The target is a DUF4258 domain-containing protein from Methanomicrobia, and the sequence used here may be a single domain of it. Its site is a helical surface with an adjoining loop, together with a short segment from further along the chain.

Target sequence: MSNKIKVIITRHAVERLFERRPTWYRKISGEIVANIIVNVIRSGKCLERKKRRGDDEEVSMRFSTSKYTICCTKVNDDTLIVTTIMNTKGMTEEYKMAIKLYSIESPYRGVTFIVSNPAKEIERWMREWAQRDMEKQAVLER

The binder is a 112-residue nanobody (VHH), numbered sequentially along the chain and not by an antibody scheme.

Starting sequence: EVQLVESGGGLVQAGGSLRLSCVASGITVSKSLLAWYRQPPGNERDWVATILGGVTAYADSVKGRFTVSRDNAKNTLYLQMNSLEPEDTATYYCWDFDNEIWGQGTLVTVSS

Predicted complex (target, then binder):
């Protein structure tokens, strides 16, 4: 395993983080968002799943702490794409059982993480999400 | 049981400095998403600063004057407040984002 792991965060993952935590907007930076995600990958319980897609093998990984579950696609031995973030409390009973019975400690506990996204890109996604959420809440309150 | 206990508040002259402490139990400060908030008399609680690991963020009103730090051995979060102004008068609280727990607060009064 590489000593350095590249992490690519998707817009969708950032949006999912704030959907359940709208009051966090403006109180955490893009750099802190990245650190939340990396900390889950570093210390979470890990489940890995391999699927064949034609000649290719897709590897997905889930990392769960008590608060967050993060879904990743393993692109290669040194790159992860963070596809979504969920609340661990809201996971299915099947998933919670799988974690209990089959999870391992994160294989990335001792690695250095490099987040490919500039903090400003993450913050742009946060602003765009916040604008949409504010418009949605105004409609619901009418 | 998660507990946060603030201390270090008091009366200080404008331009002075003060360091607040937040001693935590039930969590590990170095691994927790924590913040300082303040509540001026008769007003709502305002966000001051957030820390996770070695990464911090500050409200514009306190940038350059306030610094968040921690002592992992003492499981304690600090707020160093310099160049204090009367507008900094408030009860200061620490907050754990994930557990949604407040401390009891510590009062800071900045006299002109």
């Amino acid at each position: 395993m590489s000593n350095k792991i590249k992490v690519i965060i998707t817009r969708h993952a950032v949006e999912r983080l704030f959907e359940r935590r709208p009051t966090w907007y403006r109180k955490i930076s893009g750099e802190i968002v990245a650190n939340i995600i990396v900390n889950v990958i570093r210390s979470g319980k890990c489940l890995e799943r391999k699927k064949r897609r034609g000649d290719d093998e897709e590897v997905s990984m889930r990392f769960s702490t008590s608060k967050y579950t993060i879904c990743c696609t393993k692109v290669n031995d040194d790159t992860l794409i963070v596809t979504t973030i969920m609340n661990t409390k809201g996971m299915t009973e099947e998933y919670k059982m799988a974690i209990k019975l089959y999870s391992i400690e994160s294989p990335y506990r001792g690695v250095t993480f490099i987040v490919s996204n500039p903090a400003k890109e993450i913050e742009r996604w946060m602003r765009e999400w916040a604008q949409r959420d504010m418009e949605k809440q105004a409609v619901l309150e009418r | 049981e998660v507990q946060l206990v603030e201390s270090g508040g008091g009366l200080v002259q404008a331009g002075g400095s003060l360091r607040l402490s937040c001693v935590a139990s039930g969590i590990t400060v170095s691994k927790s998403l924590l913040a300082w908030y303040r509540q001026p008399p008769g007003n709502e609680r305002d966000w001051v600063a957030t820390i996770l690991g070695g990464v911090t963020a500050y409200a514009d009103s306190v940038k350059g004057r306030f610094t968040v730090s921690r002592d992992n051995a003492k499981n304690t979060l600090y707020l160093q407040m310099n160049s204090l102004e009367p507008e900094d008068t408030a009860t200061y609280y620490c907050w754990d984002f994930d557990n949604e727990i407040w401390g009891q607060g510590t009062l800071v009064t900045v006299s002109s």

Every structure here is predicted, and every binding outcome is computed from those structures, not measured.

In the starting model, the binder's L33 (CDR1) and F97 (CDR3) rest against target W24, while framework residues Y37 and W47 lie against target K27. CDR2 covers the target helix that carries E31, I32, N35 and I36, and CDR3 reaches target K67 and Y68. Each trial makes one or more substitutions in the parent sequence, meaning the best design so far, and is compared with it.

Carrying F97K, the nanobody is probably a much weaker binder than the parent sequence. F97 lays its ring against target W24, whereas the lysine variant has no reliable predicted pose. Lysine offers no flat face to the tryptophan and brings a positive charge near target K27, and either could account for the loss.

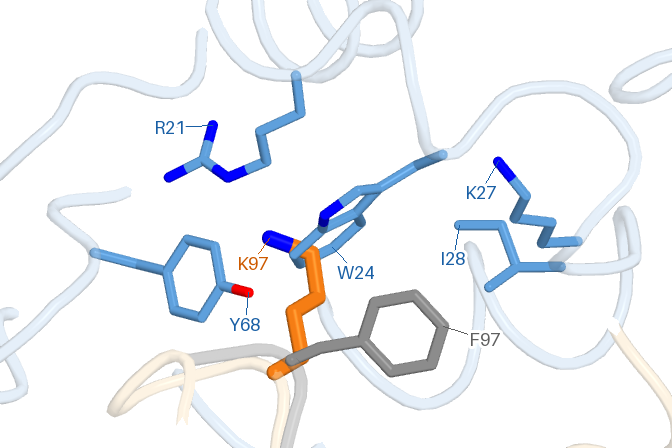
F97K laid onto the earlier design's pose near target W24, K27 and Y68, with the old side chain in gray, the new one in orange and target residues in blue. These views use one predicted model apiece and draw its polar contacts as dashes; the description keeps to bonds found in a majority of the models.

The L52I variant's predicted binding falls far below that of the parent sequence. In CDR2, L52 sits against target I32, N35 and I36, and its backbone hydrogen-bonds to N35. With isoleucine, the model finds no convincing complex. The two residues are equally large and similarly hydrophobic, so shape is the likely cause: isoleucine branches right beside the backbone, where it may crowd the helix or distort the loop.

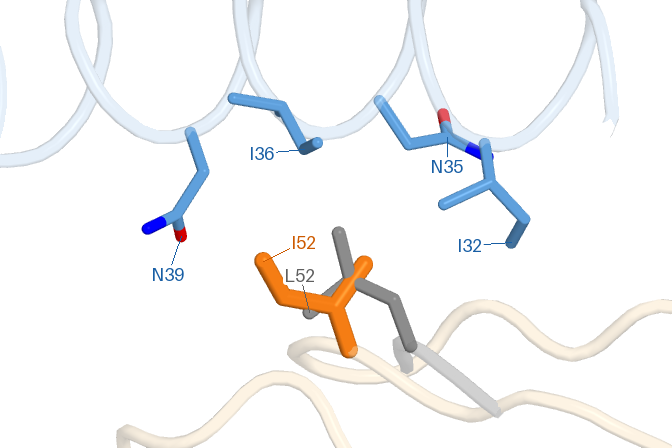
L52I beside target I32, N35, I36 and N39.

The binder with T50I is expected to underperform the parent sequence by a wide margin. T50, also in CDR2, hydrogen-bonds to the backbone of target K27 and touches I32, but the variant cannot be placed with confidence. Isoleucine keeps threonine's branching while adding bulk and dropping the hydroxyl, which probably leaves a target backbone group covered and without a partner.

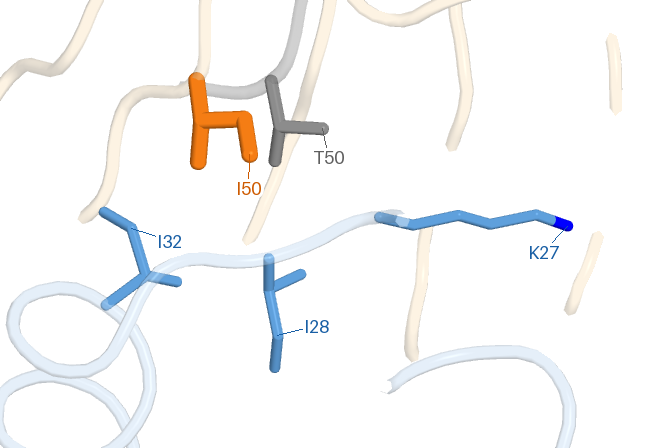
T50I beside target K27, I28 and I32.

In terms of predicted binding, K31T is an improvement over the parent sequence. Neither lysine nor threonine at this CDR1 position makes a lasting contact with the target, so the contacts do not explain the gain. An effect on loop shape or overall charge is possible. K31T is carried forward.

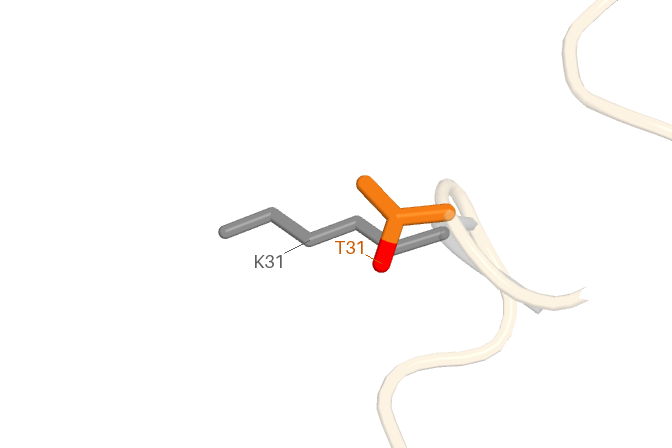
K31T, with no target residue close enough to be drawn.

What D98E does, according to the model, is boost binding. In CDR3, D98 lies against target K67 and Y68 and hydrogen-bonds to Y68. Glutamate keeps that bond and the packing on Y68, and now rests against target W24 instead of K67. Its extra methylene plausibly lets it reach both aromatic residues while keeping a carboxylate for the bond. D98E joins K31T in the parent sequence.

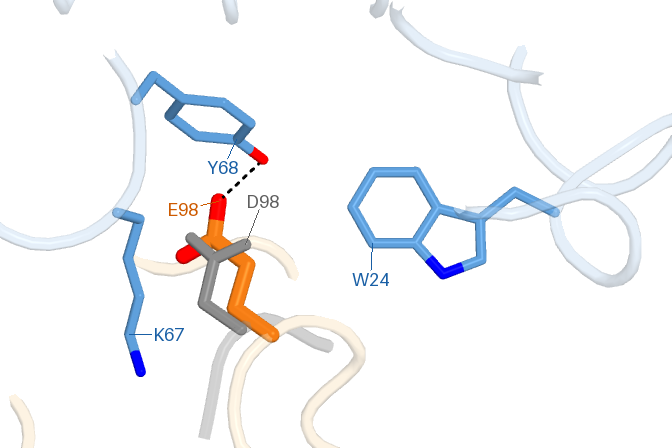
D98E beside target W24, K67 and Y68.

Carrying L52Y, the nanobody probably binds about as well as the parent sequence. Tyrosine stays against target N35 and I36 but gives up leucine's contact with I32 and the backbone bond to N35. The binder's Y37 also loses touch with target K27. The broad ring may make up for these losses, and its acceptance suggests that the trouble with isoleucine is branching, not size. Leucine stays for the next trial.

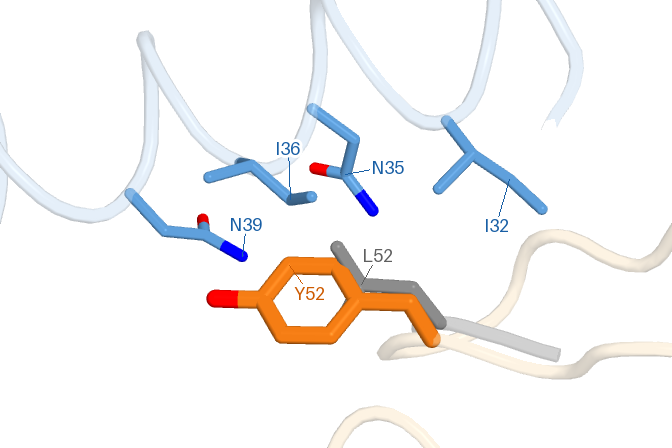
L52Y beside target I32, N35, I36 and N39.

The F97Y variant's modelled binding is far weaker than that of the parent sequence. F97 at this stage touches target W24 and K27. Tyrosine keeps both, reaches I28, and adds hydrogen bonds to W24 and to the backbone of K27, while the binder's V55 picks up target N35. However, the binder's E98 no longer packs against target Y68, and its N99 loses a hydrogen bond to target K67. Accommodating the hydroxyl seems to shift CDR3, so that local gains come at the expense of its neighbors.

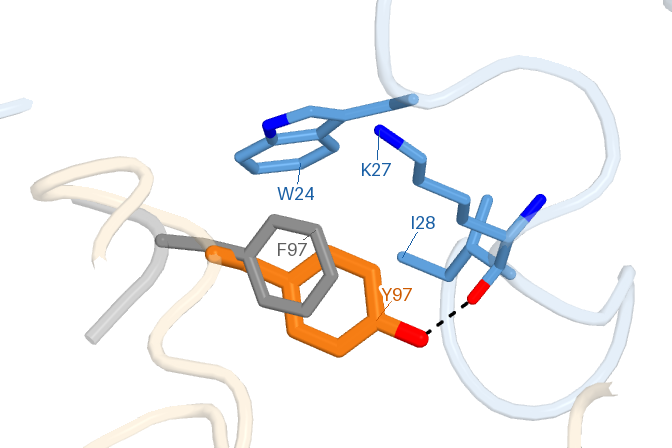
F97Y beside target W24, K27 and I28.

The binder with E98G is predicted to fall well short of the parent sequence. Glutamate's packing on target W24 and Y68 and its bond to Y68 all disappear, and glycine only grazes K67. The damage spreads, with binder L52 leaving target I32 and binder F97 leaving target K27. This suggests that the side chain at 98 helps seat the whole nanobody, although glycine's flexibility could also contribute.

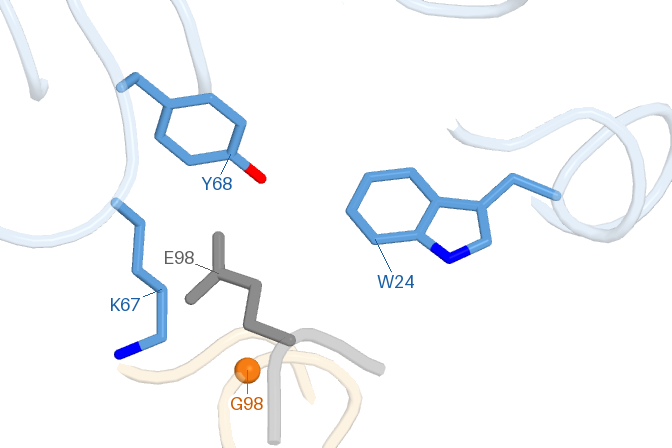
E98G beside target W24, K67 and Y68.

For predicted binding, E98A is a large step backward from the parent sequence. Alanine is too short to span target W24 and Y68 and has no side-chain group to bond with Y68, and no dependable pose emerges. Since alanine is less flexible than glycine and still does badly, the missing acidic side chain is the simpler explanation for both results.

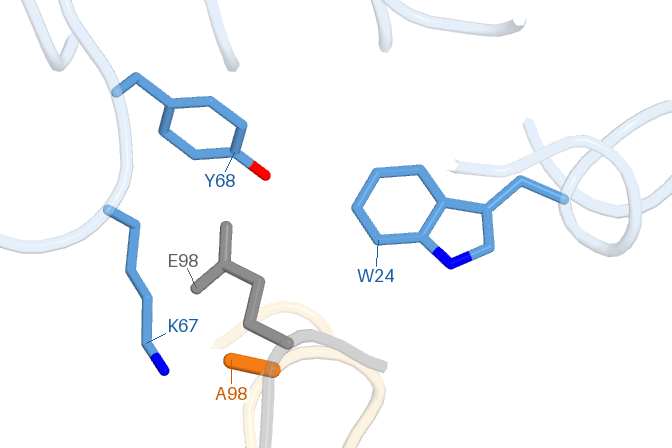
E98A beside target W24, K67 and Y68.

T56I leaves computed binding essentially as it is in the parent sequence. This CDR2 position only brushes target I32, whether it holds threonine or isoleucine. The same exchange that is so costly at 50 seems harmless where the hydroxyl has no partner on the target. It is not carried forward.

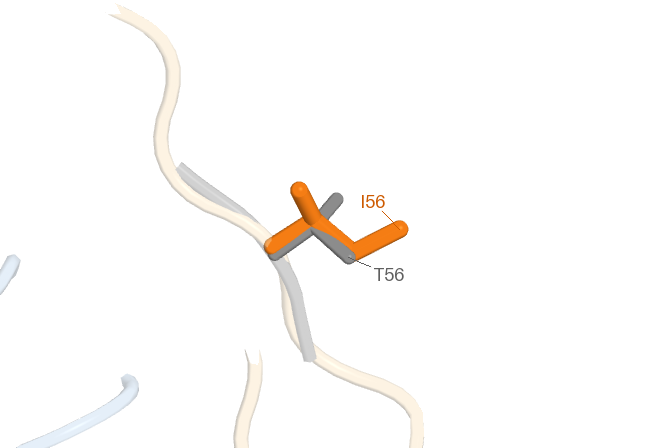
T56I, with no target residue close enough to be drawn.

Carrying L33M/L52F/N99W, the nanobody is probably a far weaker binder than the parent sequence. M33 keeps leucine's contact with target W24 and adds I36. F52 lies against target N35, I36 and N39, without leucine's I32 contact or backbone bond. In CDR3, W99 loses asparagine's bond to target K67 and finds no stable replacement. Binder E98 gains a backbone bond with K67 but loses its W24 contact and its bond to Y68, and binder F97 comes away from target K27. The disturbed CDR3 is a plausible cause, but no one substitution can be blamed.

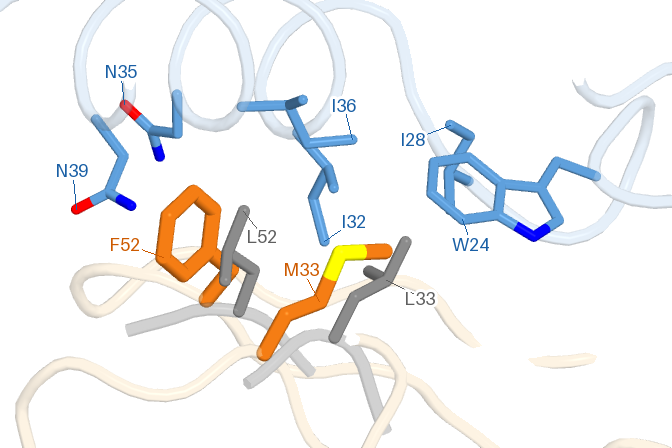
L52F and L33M beside target W24, I28, I32, N35, I36 and N39.

The L33F variant's predicted binding lags far behind that of the parent sequence. L33 nestles against target W24, and with phenylalanine the model settles on no clear arrangement. An aromatic partner might seem to suit a tryptophan, but the space here probably cannot take a wider, rigid ring.

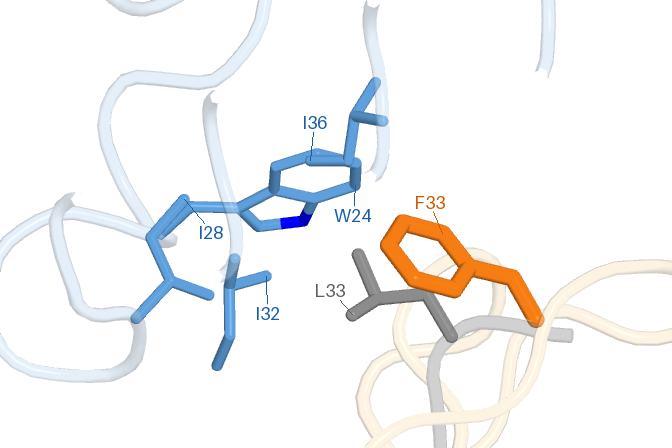
L33F beside target W24, I28, I32 and I36.

The binder with L33Y/G53L/V55Q is expected to do much worse than the parent sequence. In the parent, L33 touches target W24, G53 has no persistent contact, and V55 lies against target E31 and I32. The variant yields no trustworthy pose. A ring at 33 fits the crowding inferred for L33F, but replacing a CDR2 glycine or putting a polar group against target I32 could also do harm.

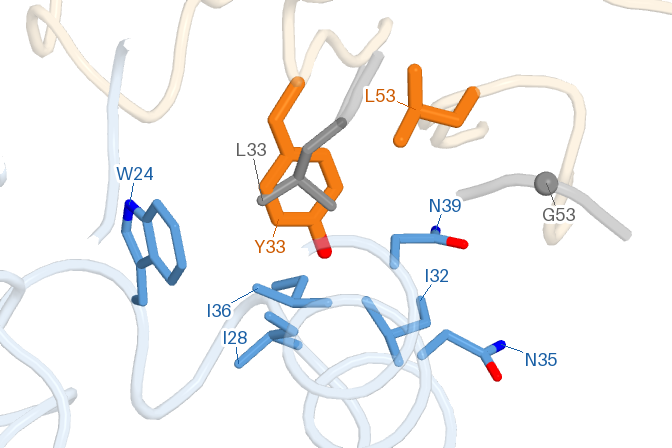
L33Y and G53L beside target W24, I28, I32, N35, I36 and N39.

In terms of modelled binding, L52Y/A57Q/N99D is a gain over the parent sequence. Y52 covers target I32, N35 and I36, as leucine does, and hydrogen-bonds to N39 in place of the backbone bond to N35. In CDR2, A57 only skims target S29 and I32, whereas the longer Q57 lies along I28 and S29 and bonds to the S29 backbone. D99 turns asparagine's hydrogen bond with target K67 into a salt bridge. Binder T50 loses its contact with target I32. L52Y alone makes no predicted difference, so the benefit presumably involves A57Q, N99D or the combination. All three are carried forward.

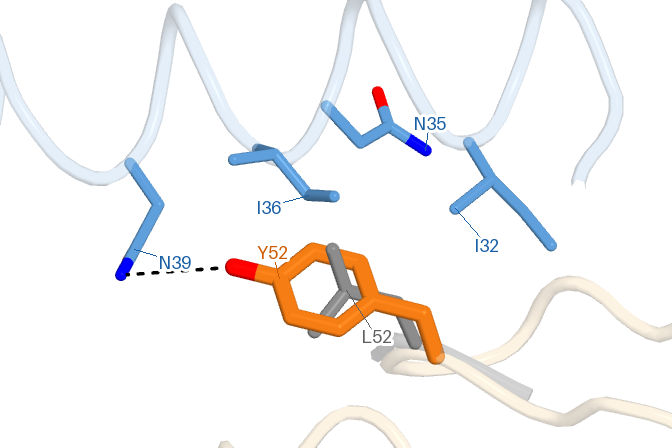
L52Y beside target I32, N35, I36 and N39.

What L33R/V55A/F97Y does, by prediction, is sharply reduce binding relative to the parent sequence. The parent has L33 against target W24 and I28, V55 against E31 and I32, and F97 against W24 and K27, while the variant has no credible pose. Arginine puts a charge into a hydrophobic patch, alanine covers less of the helix, and F97Y is already unfavorable alone in an earlier parent. Their shares of the loss cannot be separated.

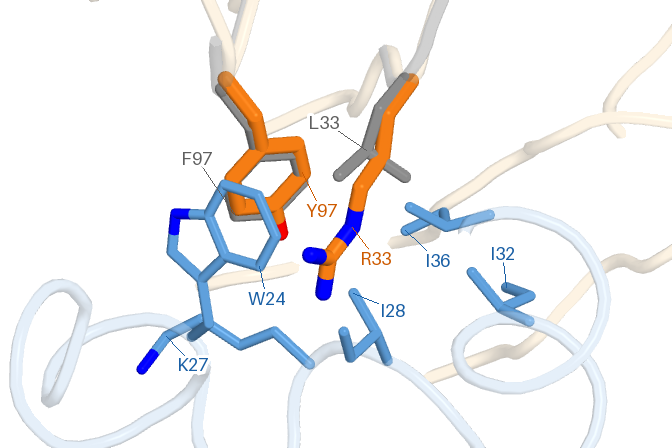
L33R and F97Y laid onto the earlier design's pose near target W24, K27, I28, I32 and I36.

The best design overall is K31T/L52Y/A57Q/D98E/N99D. It has a confidently modelled interface and is predicted to bind far better than the starting nanobody.

Final sequence: EVQLVESGGGLVQAGGSLRLSCVASGITVSTSLLAWYRQPPGNERDWVATIYGGVTQYADSVKGRFTVSRDNAKNTLYLQMNSLEPEDTATYYCWDFEDEIWGQGTLVTVSS

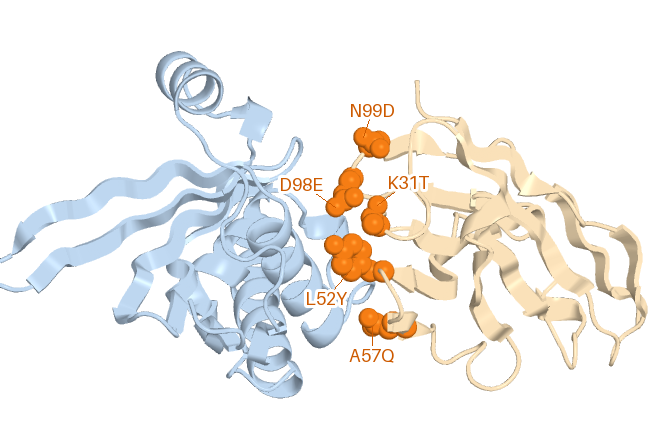
The whole final complex, with the target in pale blue, the binder in pale orange and the side chains that differ from the start as orange spheres.

The predictions favor a closely fitted hydrophobic center around target W24, K27 and I28, supplied by the binder's L33 and F97 and flanked by Y37 and W47. Along the target helix, they favor leucine or tyrosine at binder position 52, and valine at 55 is retained throughout. Around this center they favor polar groups with definite partners: the binder's T50 for the target K27 backbone, and an acid at 98, preferably glutamate, for target Y68. Binder Q57 against the target S29 backbone and D99 against target K67 belong to the best design, though they are supported only as a set with Y52. Threonine is preferred to lysine at binder position 31 for no evident structural reason, and 56 accepts threonine or isoleucine. The changes to avoid on the binder are a ring at 33, isoleucine at 50 or 52, lysine or tyrosine at 97, and cutting 98 back to alanine or glycine.